Q: The target is a DUF6884 domain-containing protein from Candidatus Nanohalobia, or possibly one domain of it: MNMRLHITYCSKDKKTGKGEIPAIERYDSSRIREVKELADRKEKDFAILSGKYGLIPSEKPIPEYDKLLRKEDIERLLPEVKKFLKMKKPEKVIYHTKKVEGKRKPYFELIKESCKVEETDFEKRIISQDT

The starting binder is an antibody Fv with a heavy and a light chain: VH: EVQLQESGPSLVKPSQTLSLTCSVTGDSVTSDYWSWIRKFPGNKLEYMGYISLDGSTYYHPSLKSRISITRDTSKNQYYLQLNSVTTEDTATYYCASYSFNVWGAGTTVTVSS VL: DIVLTQSPATLSVTPGDSVSLSCRASQSVLFSHHWYQQKSHESPRLLIKYASVLESGIPSRFSGSGSGTDFTLSINSVETEDFGMYFCQQRGQRRITFGGGTKLEIK

Where does it sit on the target?

A: With each chain numbered sequentially, the site lies mostly on target loops around Lys18 to Pro22 and Pro57 to Pro61, plus helical residues including Glu25 and Met87.

Heavy Tyr98 lies against target Ile21, Pro22 and Pro61 and hydrogen-bonds to Glu59. Heavy Tyr33 hydrogen-bonds to target Glu25, and the backbone of heavy Gly26 to target Lys18. Light Tyr50 rests on target Lys60, while light Leu30 and Phe31 meet target Met87. All structures and outcomes here are computed predictions, with no experimental test behind them.

Q: Could valine in place of light Leu30 cost the binder some of its grip?

A: No, the predicted grip tightens, and this mutant becomes the working design. In CDR-L1, leucine touches target Met87, whereas valine meets both Met87 and Lys88. Light Phe31 shifts from target Lys83 and Met87 to Pro57 and Lys60, and light Tyr50 gains a hydrogen bond to that lysine. Heavy Tyr98 loses one hydrogen bond to target Glu59 but keeps the one to its backbone. The shorter hydrophobic side chain may let the light chain settle more favorably.

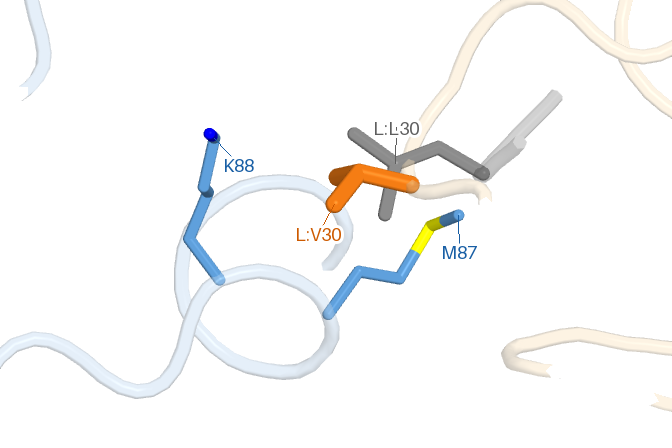
Valine in place of light Leu30 beside target Met87 and Lys88, with the old side chain gray, the new one orange and target residues blue. Here and below, any dashes link polar atoms that lie close in one sampled model; the text goes by what most predictions agree on, which may be fewer bonds.

Q: Is methionine in place of heavy Tyr33, with leucine in place of light Val29, an improvement or a regression?

A: A large regression in predicted binding. In CDR-H1, the tyrosine lies against target Pro22 and hydrogen-bonds to Glu25, while light Val29 only grazes target Met87. The mutant cannot be placed reliably, so its contacts are unknown. Methionine may fit poorly, or leucine may distort CDR-L1; the pair does not separate these possibilities.

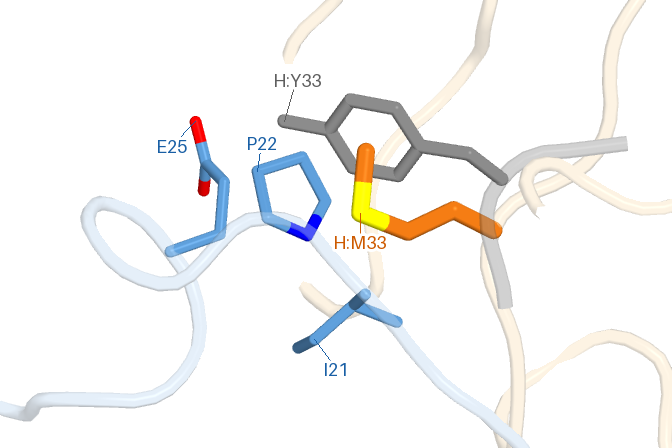
Methionine in place of heavy Tyr33, near target Ile21, Pro22 and Glu25.

Q: Does tyrosine in place of heavy Gly26, with asparagine in place of heavy Tyr98, leave the target more firmly bound?

A: No, it is predicted to be held far less firmly, and no dependable complex emerges. Heavy Gly26 bonds to target Lys18 through its backbone, and heavy Tyr98, in CDR-H3, spans both target loops. Asparagine probably cannot cover that nonpolar surface as a ring does, though a bulky replacement for glycine could also hurt.

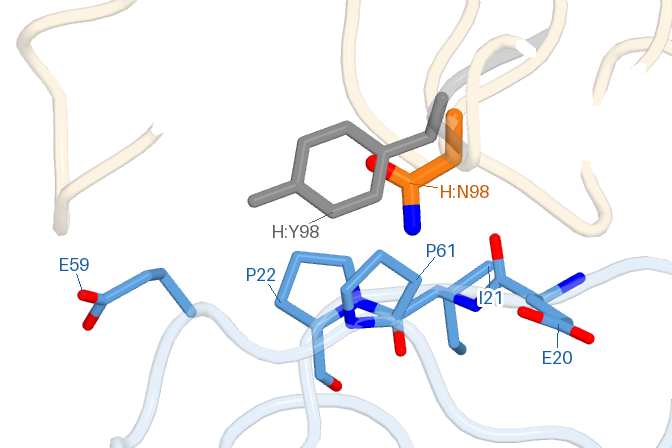
Asparagine in place of heavy Tyr98, laid onto the earlier design's pose, with target Ile21, Pro22, Glu59 and Pro61.

Q: Is binding lower or higher with alanine in place of heavy Ser31 and phenylalanine in place of heavy Asp32?

A: Much lower, by prediction. In CDR-H1, the serine skims target Gly17, Gly19 and Ile21, and the aspartate rests on Ile21. The mutant's position is uncertain. A large ring may crowd this target loop, but neither mutation is isolated.

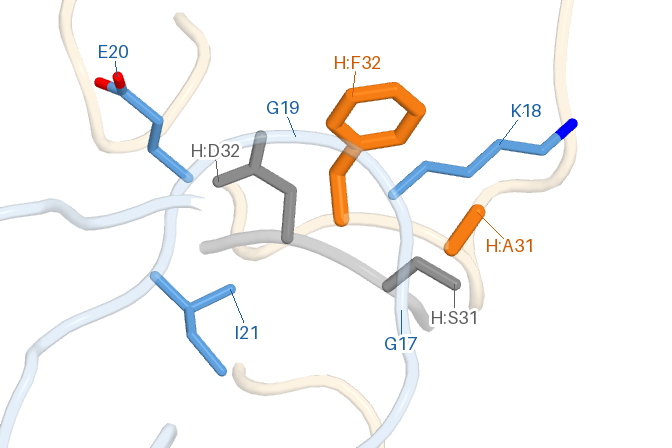
Alanine in place of heavy Ser31 and phenylalanine in place of heavy Asp32, along target Gly17 to Ile21.

Q: What affinity change is expected from tryptophan in place of heavy Leu53 and lysine in place of heavy Tyr98?

A: A large predicted decrease. Both original residues touch target Ile21, the leucine from CDR-H2, and no trustworthy contacts can be assigned to their replacements. Tryptophan may be too bulky, and lysine brings a charge to a patch of isoleucine and prolines. Either could be responsible.

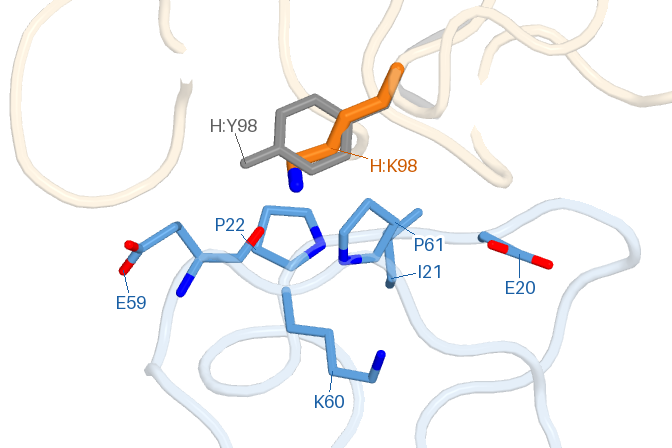
Lysine in place of heavy Tyr98, laid onto the earlier design's pose, with target Ile21, Pro22, Glu59 and Pro61.

Q: Could methionine in place of light Ser32 loosen the grip?

A: No, the modelled grip stays about as before. This CDR-L1 serine hardly reaches target Pro57, while methionine extends across Pro57, Glu59 and Lys60. The added contact brings no clear benefit, and the mutation is not kept.

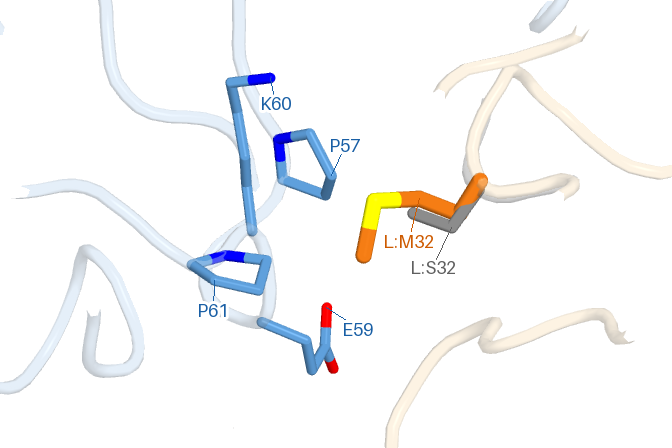
Methionine in place of light Ser32, near target Pro57, Glu59 and Lys60.

Q: Is leucine in place of light Phe31, with arginine in place of light Tyr50, a step forward or back?

A: A long step back in computed binding, with no reliable arrangement on the target. Light Phe31 contacts target Pro57 and Lys60, and light Tyr50, in CDR-L2, both lies against and hydrogen-bonds to that lysine. Arginine would bring a like charge close to it, a plausible penalty, although the pair cannot establish the cause.

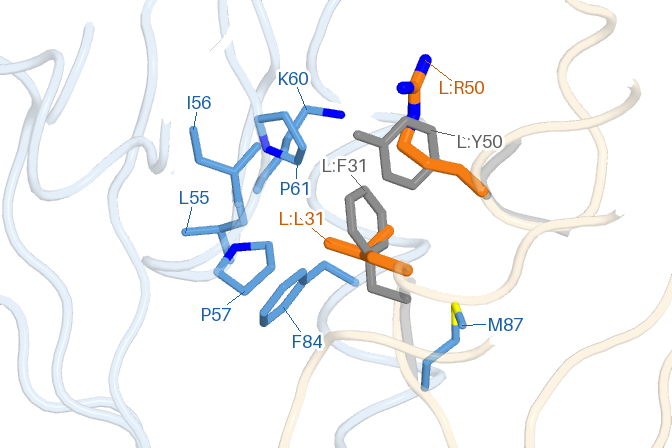
Leucine in place of light Phe31 and arginine in place of light Tyr50, laid onto the earlier design's pose, near target Pro57, Lys60 and Met87.

Q: Does threonine in place of light Tyr50, on its own, hold the target more firmly?

A: No, far less firmly in the prediction. The tyrosine's contacts with target Lys60 give way to a complex too uncertain to interpret. Threonine retains a hydroxyl, but probably lacks the reach and flat surface needed to engage the long lysine side chain.

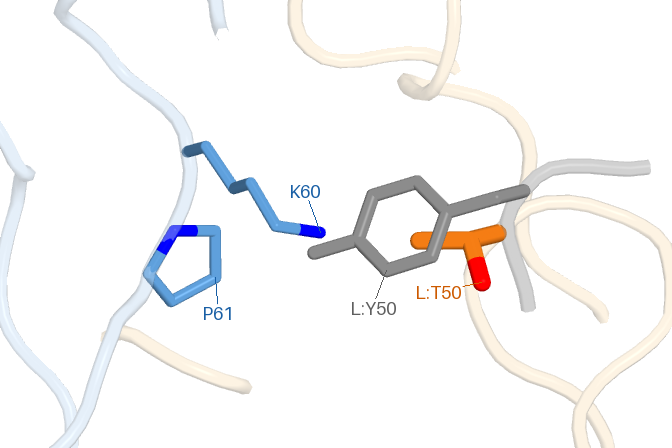
Threonine in place of light Tyr50, beside target Lys60 and Pro61.

Q: Does binding fall or rise with arginine in place of light Val30?

A: Predicted binding falls sharply. Valine nestles against target Met87 and Lys88, whereas the arginine mutant finds no convincing placement. A long, positive side chain seems ill suited to a spot beside a lysine where even leucine fares worse than valine.

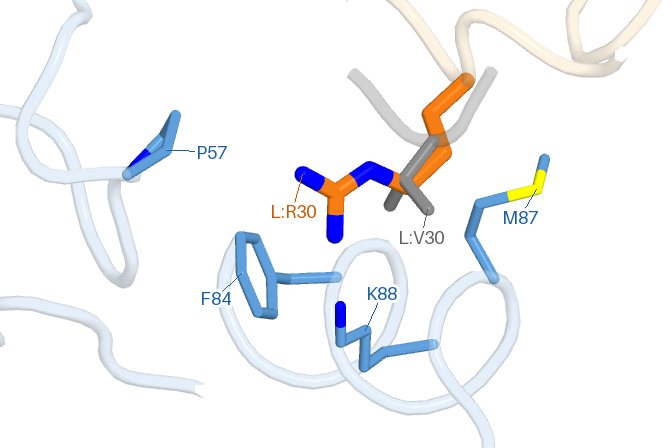
Arginine in place of light Val30, near target Phe84, Met87 and Lys88.

Q: What is the expected affinity change with tryptophan in place of light Tyr50 and asparagine in place of light Gln93?

A: A predicted decrease. Tryptophan keeps contact with target Lys60 and adds Pro61, but loses the hydrogen bond. Light residue 93, in CDR-L3, only brushes target Glu59 either way. Light Phe31 slips from target Pro57 and Lys60 back to Lys83 and Met87, light Ser67 picks up target Met87, and light Arg91 loses its packing against target Glu59. An aromatic ring may thus replace tyrosine only partly, though the asparagine could contribute.

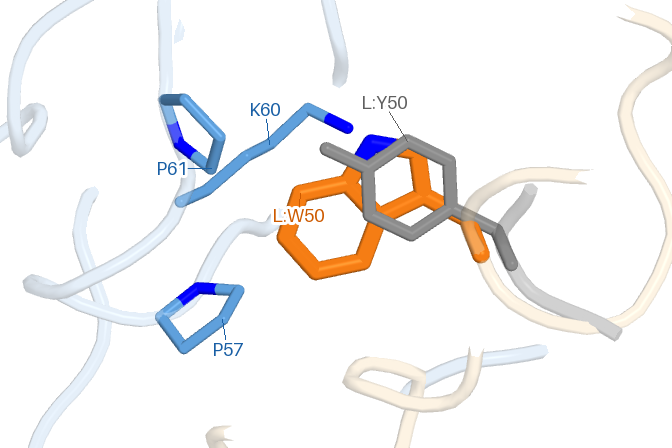
Tryptophan in place of light Tyr50, with target Pro57, Lys60 and Pro61.

Q: Could alanine in place of heavy Ser99, with methionine in place of light Ser32, cost some grip?

A: No, the computed grip tightens, and both mutations join light Val30 in the working design. In CDR-H3, alanine touches target Glu20 and Pro61 just as serine does. Methionine covers target Pro57 and Lys60, while light Arg91 eases away from target Glu59 and Pro61. Since methionine alone makes little difference, the gain appears to need alanine, alone or in combination. Its methyl group may suit the proline better than a hydroxyl does.

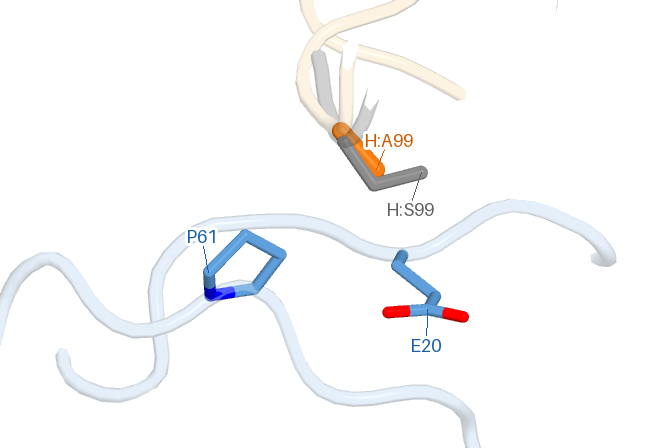
Alanine in place of heavy Ser99, beside target Glu20 and Pro61.

Q: Is glutamate in place of light Arg91 an improvement or a regression?

A: A severe regression in modelled binding, leaving no credible pose. This CDR-L3 arginine now makes only glancing contact with target Glu59 and Pro61, so lost packing explains little. Repulsion between the new glutamate and target Glu59 is a likelier reason.

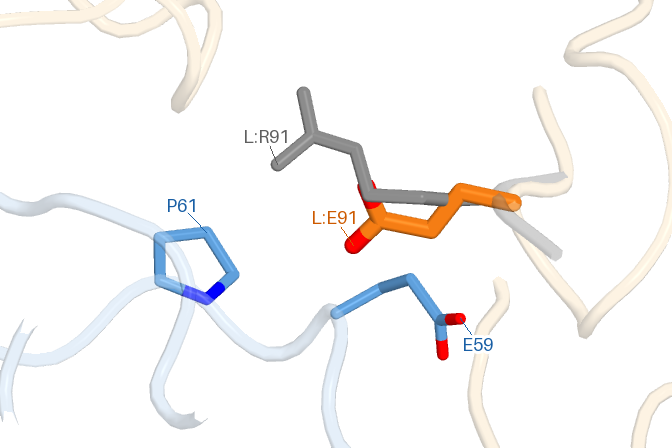
Glutamate in place of light Arg91, near target Glu59 and Pro61.

Q: Does alanine in place of heavy Tyr33 leave the target bound more firmly?

A: No, about as firmly by prediction, so tyrosine stays. Alanine gives up the packing against target Pro22 and Glu25 and the hydrogen bond to Glu25, and scarcely reaches Ile21 and Pro22. Light Phe31 also loses target Pro57. These contacts appear dispensable, which suggests that the earlier mutant with methionine here suffers from something besides losing tyrosine.

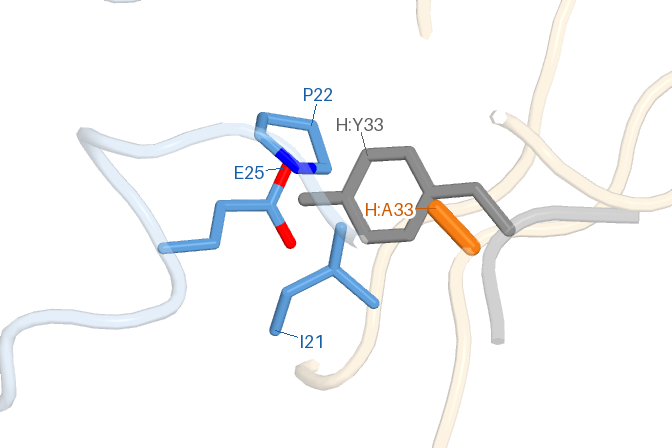
Alanine in place of heavy Tyr33, with target Ile21, Pro22 and Glu25.

Q: Is binding lower or higher with alanine in place of heavy Gly26 and leucine in place of heavy Tyr98?

A: Far lower, as computed, and the mutant's contacts cannot be trusted. Leucine is hydrophobic, but offers neither the tyrosine's ring against target Ile21, Pro22 and Pro61 nor a hydroxyl for the Glu59 backbone. That may explain the loss, though alanine could also disturb the glycine's backbone bond to target Lys18.

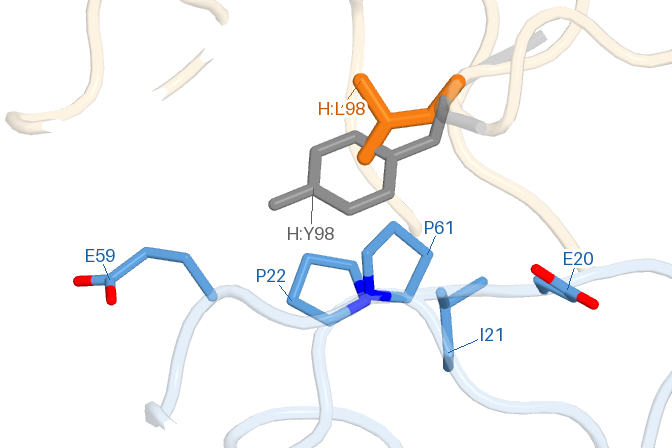
Leucine in place of heavy Tyr98, among target Ile21, Pro22, Glu59 and Pro61.

Q: What affinity change is expected from asparagine in place of both heavy Asp32 and light Arg91?

A: None to speak of is predicted, and the pair is not adopted. Heavy Asp32 now only skirts target Gly19 to Ile21, whereas asparagine settles against Ile21. Light Asn91 keeps a faint touch on target Glu59 and loses that on Pro61. Unless the effects cancel, light position 91 seems to tolerate a neutral residue far better than a negative one.

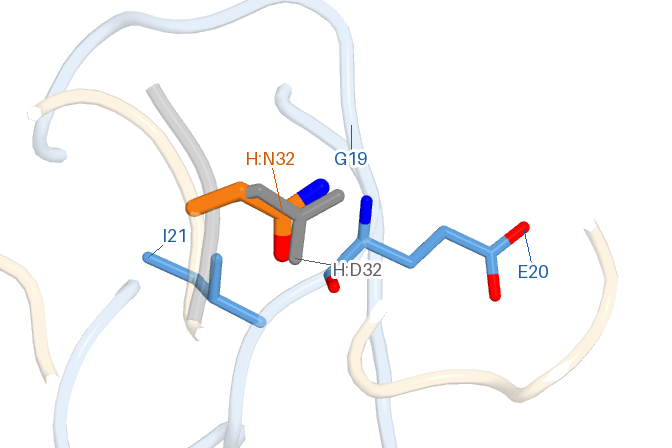
Asparagine in place of heavy Asp32, beside target Gly19, Glu20 and Ile21.

Q: Could asparagine in place of heavy Asp32, with leucine in place of light Phe31, weaken the grip?

A: No, the predicted grip strengthens, and both enter the working design. Asparagine again rests on target Ile21, and removes a negative charge near Glu20. Leucine keeps target Pro57 but drops the phenylalanine's contacts with Lys60 and Met87. The contacts do not readily explain the gain, and neither mutation appears alone, so neither earns sole credit.

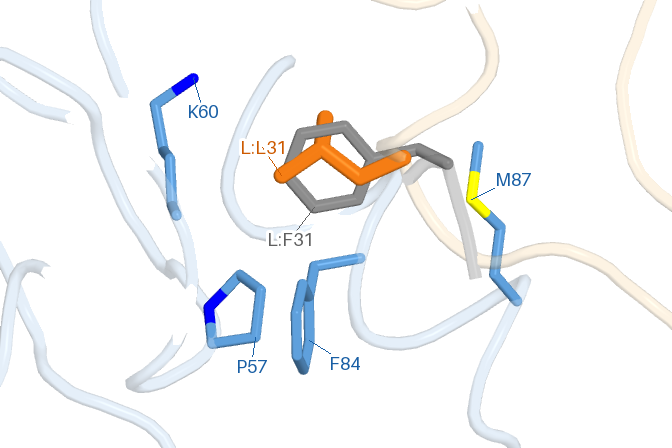
Leucine in place of light Phe31, near target Pro57, Lys60, Phe84 and Met87.

Q: Is tryptophan in place of heavy Tyr33, with histidine in place of heavy Tyr98, an improvement or a regression?

A: A large predicted regression, with no well-defined complex. Heavy Tyr33 engages target Pro22 and Glu25, and heavy Tyr98 bridges the two target loops. Histidine may be too short to reach the target Glu59 backbone, or tryptophan may crowd target Pro22.

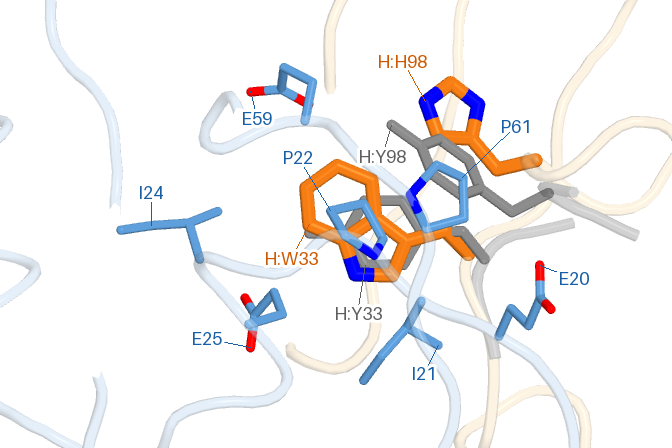
Tryptophan in place of heavy Tyr33 and histidine in place of heavy Tyr98, with target Ile21, Pro22, Glu25, Glu59 and Pro61.

Q: Which design comes out best overall?

A: The one carrying heavy Asn32 and Ala99 with light Val30, Leu31 and Met32. It is predicted to bind far better than the start, with a confidently modelled interface.

Its sequence is: VH: EVQLQESGPSLVKPSQTLSLTCSVTGDSVTSNYWSWIRKFPGNKLEYMGYISLDGSTYYHPSLKSRISITRDTSKNQYYLQLNSVTTEDTATYYCASYAFNVWGAGTTVTVSS VL: DIVLTQSPATLSVTPGDSVSLSCRASQSVVLMHHWYQQKSHESPRLLIKYASVLESGIPSRFSGSGSGTDFTLSINSVETEDFGMYFCQQRGQRRITFGGGTKLEIK

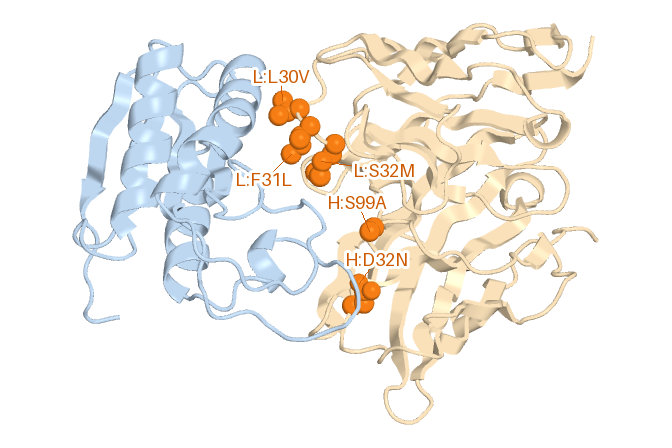
The whole final complex, with the target pale blue, the binder pale orange and side chains that differ from the start as orange spheres.

Q: What does this target want from a binder?

A: The predictions favor two tyrosines that combine packing with hydrogen bonding: light Tyr50 at target Lys60, and heavy Tyr98 across target Ile21, Pro22, Pro61 and the Glu59 backbone. Every mutant replacing either fares worse, although heavy Tyr98 is only ever changed alongside another residue. The ring of heavy Tyr33 appears optional.

Around them, the predictions favor compact nonpolar residues: light Val30 against target Phe84, Met87 and Lys88, and heavy Ala99 against target Glu20 and Pro61, accompanied by light Met32 along target Pro57, Glu59 and Lys60. Neutral heavy Asn32 at target Ile21 and light Leu31 at target Pro57 are favored as a pair.

They argue against like charges facing each other, such as arginine at light position 30 near target Lys88 or glutamate at light position 91 near target Glu59. More tentatively, they also discourage bulky rings at heavy positions 32 and 53, beside target Ile21.